# Reshaping a minibinder against urease subunit gamma

The binder covered a mostly helical surface of bacterial urease subunit gamma. One target helix offered leucine, threonine and alanine side chains flanked by an aspartate and an arginine, while a neighbouring helix and a stretch of strand extended the site.

Target sequence: MTPTELDRLTIFTAAELARRRRARGWKLTHPEALAIICDEMHEAARGGAPYEEVVRVGQSILTADDVLDGVPELVATVKIECLFGDGMRILHVEGPIGPGRSGPTSKGERDEAR

The starting design, a helical minibinder of 66 residues: DNFIIERFRQAAENPEYFSENSVAAFRFLLEALRGEFSEKELRIAERGLKIISEYKAEFYRRHFGQ

Co-folded model of the target and the binder:
Amino acid sequence: MTPTELDRLTIFTAAELARRRRARGWKLTHPEALAIICDEMHEAARGGAPYEEVVRVGQSILTADDVLDGVPELVATVKIECLFGDGMRILHVEGPIGPGRSGPTSKGERDEAR
Amino acid sequence: DNFIIERFRQAAENPEYFSENSVAAFRFLLEALRGEFSEKELRIAERGLKIISEYKAEFYRRHFGQ
């Protein structure tokens, strides 16, 4: 258990510092974004969320507006070990950083037929 | 001892305790806190990051590069 706690607390410490940078309005680097995503997923699993919900949490934290250019591609897949009520499980999260709000006009769909 | 520096020391001594996600976390922690570290502490942090980065790169190549 100690190795798992050391790993988790290391990520938590990094996430806390990264959150302070995010709160200043700074766009996040790859390590900063990864730390925040991992910490939120660790907390969700420890809080009793089931596997599929923890994956959705990982996909809901950041968008392309929150990070530097290219970071969504650098964090395209996250493998993470989370502690659930019944033990440690490995999760795979695809595309955790979604498109930004200022993205293309896909929301409008004026000529979506294409 | 600074508990963050102790984490870097643990990364060097027991790199298998940490996930690959912690390599990125250690890289960020060193960047964010290097101005807070003494010269001795900086050497510990740099060595810890180097060792865990190399350990995880070698582990990945053995399990996914083949």

Every structure and binding outcome described here was predicted by computation, not measured.

## F18L and N21F

The first variant combined F18L, in the loop after helix 1, with N21F in helix 2, and was expected to be a far weaker binder than the start. F18 had rested against target L6 and D7, while N21 had touched target C38 and hydrogen-bonded to the backbone of target K79. Phenylalanine cannot make that side-chain bond, but without a reliable model of the complex, neither swap could be singled out.

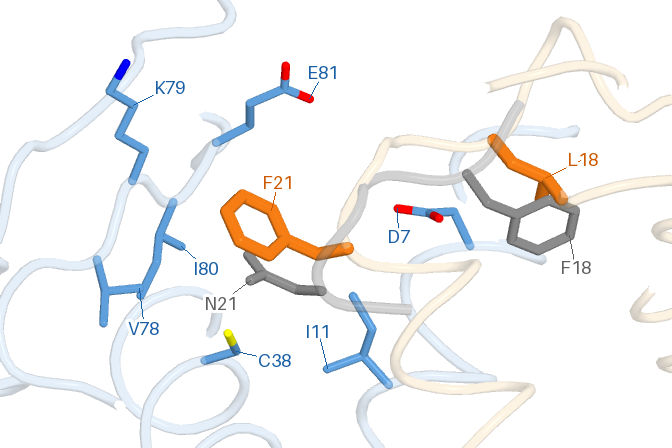
N21F and F18L near target D7, C38 and K79, with old side chains gray, new ones orange and target residues blue. In every panel, a dashed line is a polar contact in that particular model; a bond that most other predictions lack is treated as absent in the text.

## F26L and L29A

Together, F26L and L29A in helix 2 were predicted to destabilize the complex severely. F26 had covered target T10, and L29 had met target T13 and A14. The variant could not be placed with confidence, perhaps because the smaller side chains left this face underfilled.

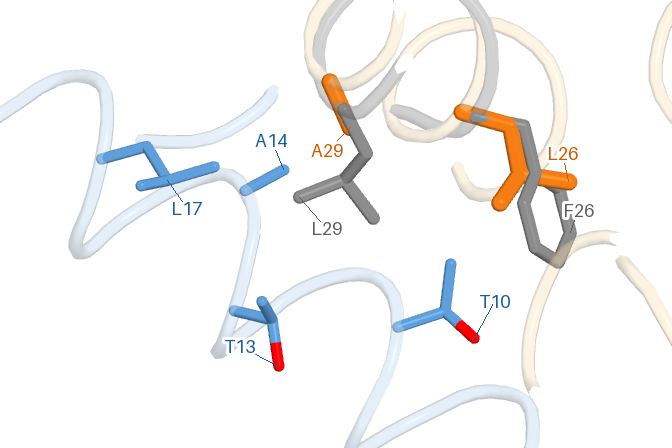
F26L and L29A beside target T10, T13, A14 and L17.

## R27H and Y55K

R27H in helix 2 and Y55K in helix 3 were predicted to stabilize the complex, and this variant became the current lead. Neither position held a steady contact with the target before or after. Binder Q10 gained a contact with target L6, but nothing at the swapped sites explained the improvement.

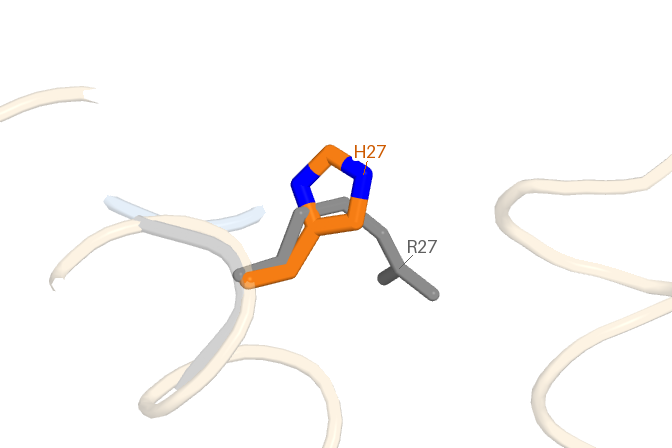
R27H, with no target residue close enough to be drawn.

## N21F

Made alone on the current lead, N21F gave a much weaker expected binder, with no dependable bound structure. The asparagine's hydrogen bond to the backbone of target K79 may have been important, or the ring may have been too large beside target C38. This swap could have accounted for the first variant's result by itself.

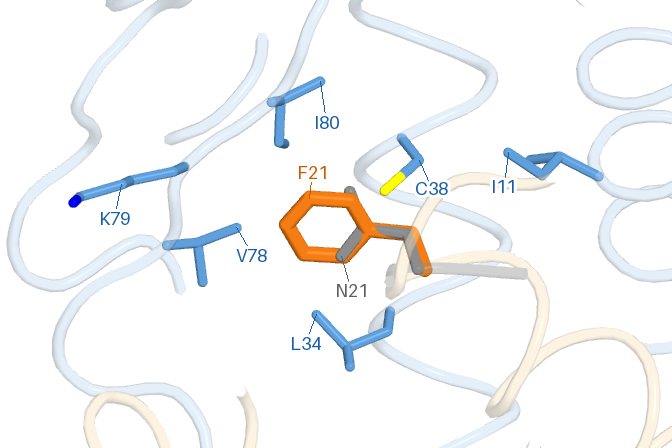
N21F among target L34, C38, K79 and I80.

## Y17K and H63F

A weaker binder was expected from Y17K in the loop plus H63F in helix 4. Lysine kept the tyrosine's contact with target P3, whereas position 63 lost its contact with target H30. Either swap could have been responsible.

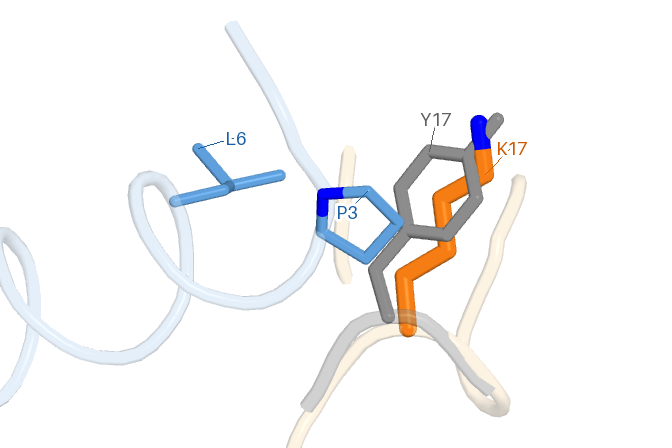
Y17K next to target P3 and L6.

## S19E and A25L

Pairing S19E in the loop with A25L in helix 2 was predicted to destabilize the complex greatly. S19 had hydrogen-bonded to target D7 through both backbone and side chain, and A25 had sat against target I11. No trustworthy arrangement emerged. Glutamate might have repelled the aspartate, and leucine might have crowded a space suited to alanine.

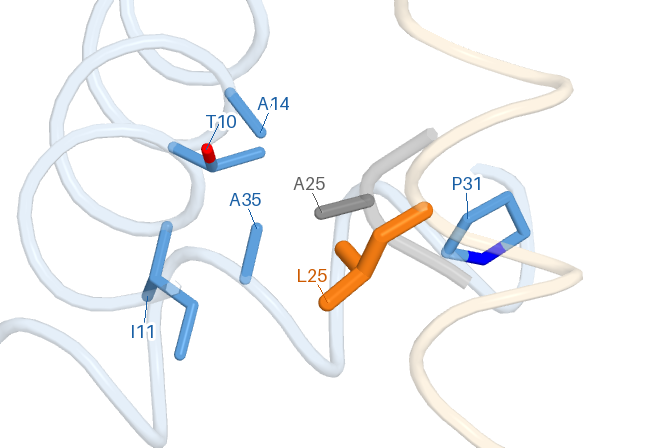
A25L near target T10, I11, A14 and P31.

## Y17D and R47E

With Y17D in the loop and R47E in helix 3, the design was expected to be a weaker binder. D17 still touched target P3 and position 47 still had no steady partner, but the salt bridge from binder E31 to target R21 disappeared. Both swaps made the binder more negative, possibly a poor match for the site's acidic residues.

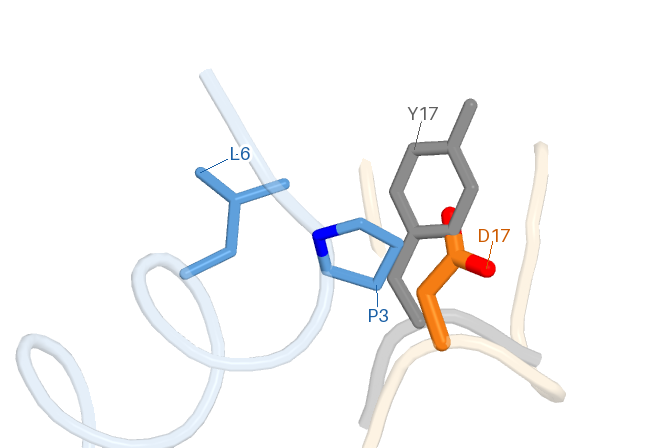
Y17D alongside target P3 and L6.

## F18L and F28D

A large destabilization was predicted for F18L combined with F28D. From helix 2, F28 had spread across target A14, L17, A18, R21 and E32. Aspartate would have brought a negative charge near target E32, while F18L removed the ring beside target L6. The bound geometry was too uncertain to tell these effects apart.

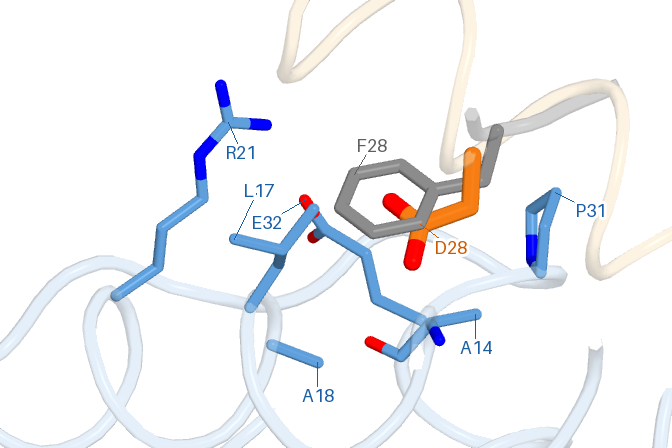
F28D with target A14, L17, A18, R21 and E32.

## R7T and S22M

The variant carrying R7T in helix 1 and S22M in helix 2 was expected to be a far weaker binder. R7 had lain along target L6 and L9, hydrogen-bonding to the latter's backbone, and S22 had hydrogen-bonded to target D7. No convincing complex was modelled. Threonine lacks arginine's reach and methionine lacks serine's hydroxyl, so both bonds may have been lost.

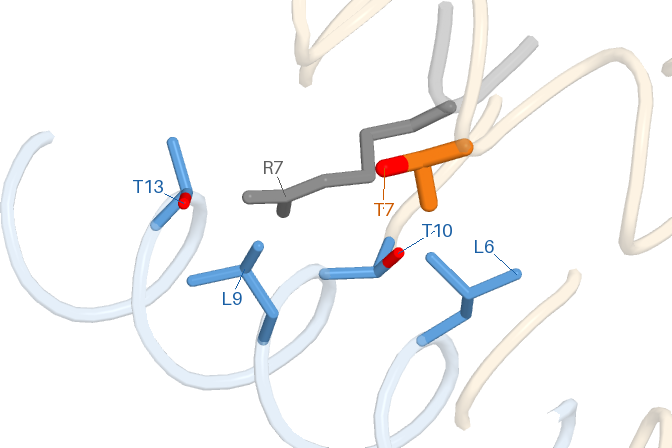
R7T facing target L6, L9, T10 and T13.

## F18K and F64L

F18K in the loop and F64L in helix 4 were predicted to destabilize the complex sharply, leaving the binder's placement unresolved. The swaps removed one ring from target L6 and D7 and another from target H30 and P31. Every variant lacking F18 had fared badly, although each also carried a second swap.

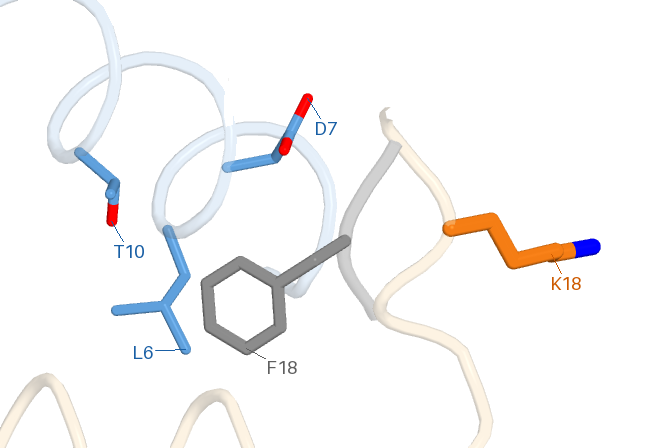
F18K, laid onto the earlier design's pose, near target L6, D7 and T10.

## R7L and K56Y

A stronger binder was expected from R7L in helix 1 with K56Y in a later loop, and both entered the current lead. L7 gave up the arginine's contacts, including its hydrogen bond, and settled on target T10. Binder F3 reached target L9, and binder A25 moved from target I11 to T10. Position 56 made no steady contact either way. Better nonpolar packing was a plausible cause, though R7L was never tested alone.

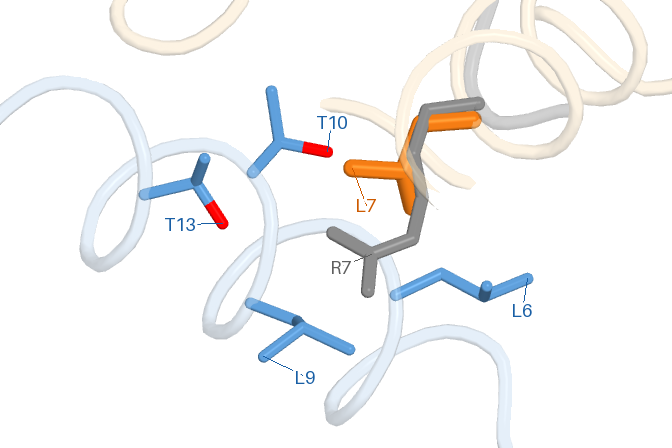
R7L beside target L6, L9, T10 and T13.

## A24R

A24R in helix 2 was predicted to destabilize the complex. Alanine had touched target P31, whereas arginine reached target H30 and L34. Meanwhile, binder F64 lost target H30 and P31, and binder A25 lost target T10. The long side chain seemed to gain its contacts at its neighbours' expense.

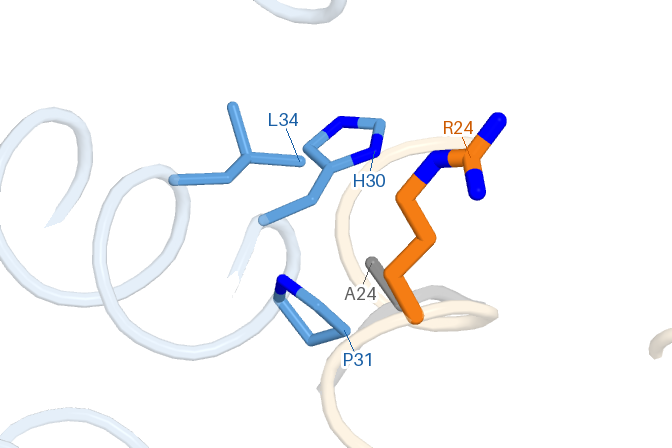
A24R near target H30, P31 and L34.

## L29W

The helix 2 swap L29W was expected to make a much weaker binder. Tryptophan kept target T13 and A14 and added T10, but binder A25 lost its own contact with that threonine. Binder F28 also exchanged target A14 and A18 for P31. The bulky ring probably disturbed the fit between the helices.

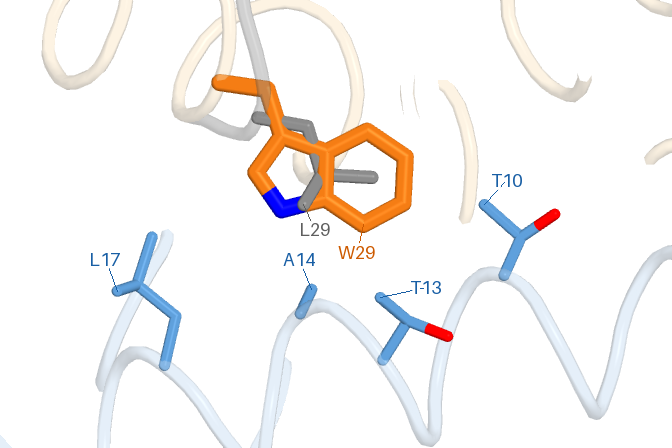
L29W against target T10, T13, A14 and L17.

## E20D and S22T

Predicted stability was essentially unchanged by E20D and S22T in helix 2, so the current lead stayed. E20 had only grazed target K79, and D20 had no steady partner. Threonine replaced the serine's hydrogen bonds to target D7 with packing against target D7, T10 and I11, possibly an even trade.

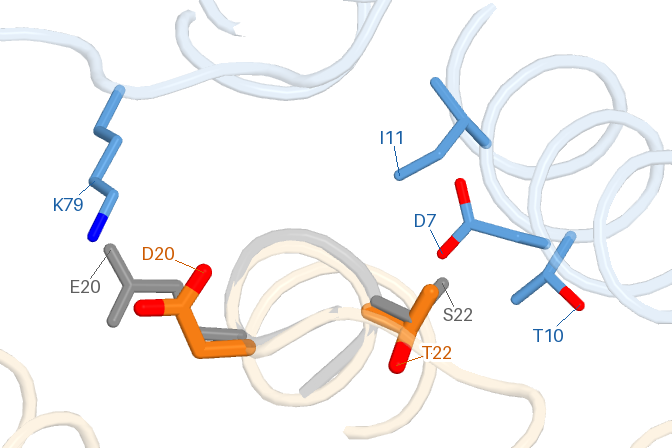
E20D and S22T with target D7, T10, I11 and K79.

## H63F

On its own, H63F in helix 4 was predicted to stabilize the complex, and it joined the current lead. Phenylalanine lost the histidine's side-chain hydrogen bond to target H30 but kept the backbone bond and the packing there. It also reached target P31, L34 and V75, a nonpolar patch that probably suited the ring. This cast suspicion on Y17K in the earlier pairing, although the lead had changed in between.

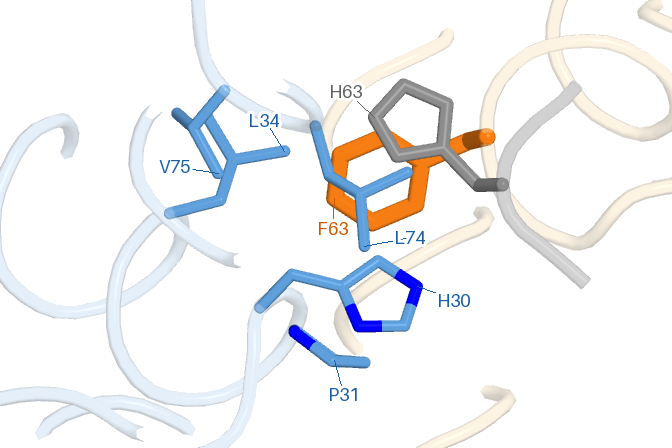
H63F among target H30, P31, L34, L74 and V75.

## F28S

F28S in helix 2 was expected to bind about as well as the current lead and was not kept. Serine touched only target P31, giving up target A14, L17, A18, R21 and E32, while binder A24 also picked up target P31. The contacts did not explain why losing so much packing cost so little.

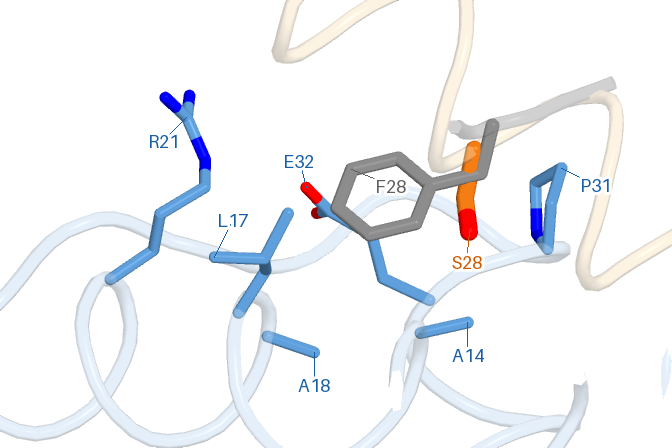
F28S near target A14, L17, A18, R21, P31 and E32.

## The final design: R7L, R27H, Y55K, K56Y and H63F

The best design carried these five swaps. Its interface was modelled with confidence, and it was expected to be a far stronger binder than the start.

Final sequence: DNFIIELFRQAAENPEYFSENSVAAFHFLLEALRGEFSEKELRIAERGLKIISEKYAEFYRRFFGQ

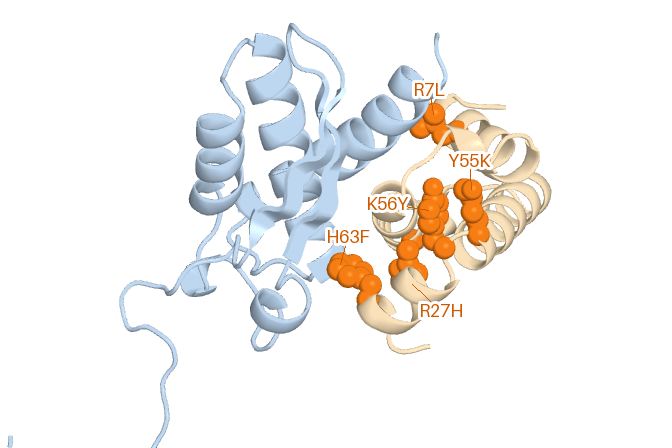
The whole final complex, with the target pale blue, the binder pale orange and side chains that differ from the start as orange spheres.

## What this target wants from a binder

The predictions favored nonpolar side chains along the target helix from L6 to L17, supplied by binder F3, I4, L7, F18, F26, L29 and L33. They also favored phenylalanine at binder position 63, against target H30, P31, L34 and V75, with binder F64 alongside.

The favored polar contacts came from binder S19 and S22 at target D7, binder N21 at the backbone of target K79, and binder E31 at target R21. Threonine appeared acceptable at binder position 22, as did serine at 28, despite the broad contacts of the original ring.

The clearest thing to avoid was bulk at certain helix 2 positions: N21F, A24R and L29W each weakened predicted binding alone. Replacing binder Y17, F18, S19, A25, F26 or F64 was also unfavorable, but only paired swaps tested these positions, so the case for keeping each was less certain.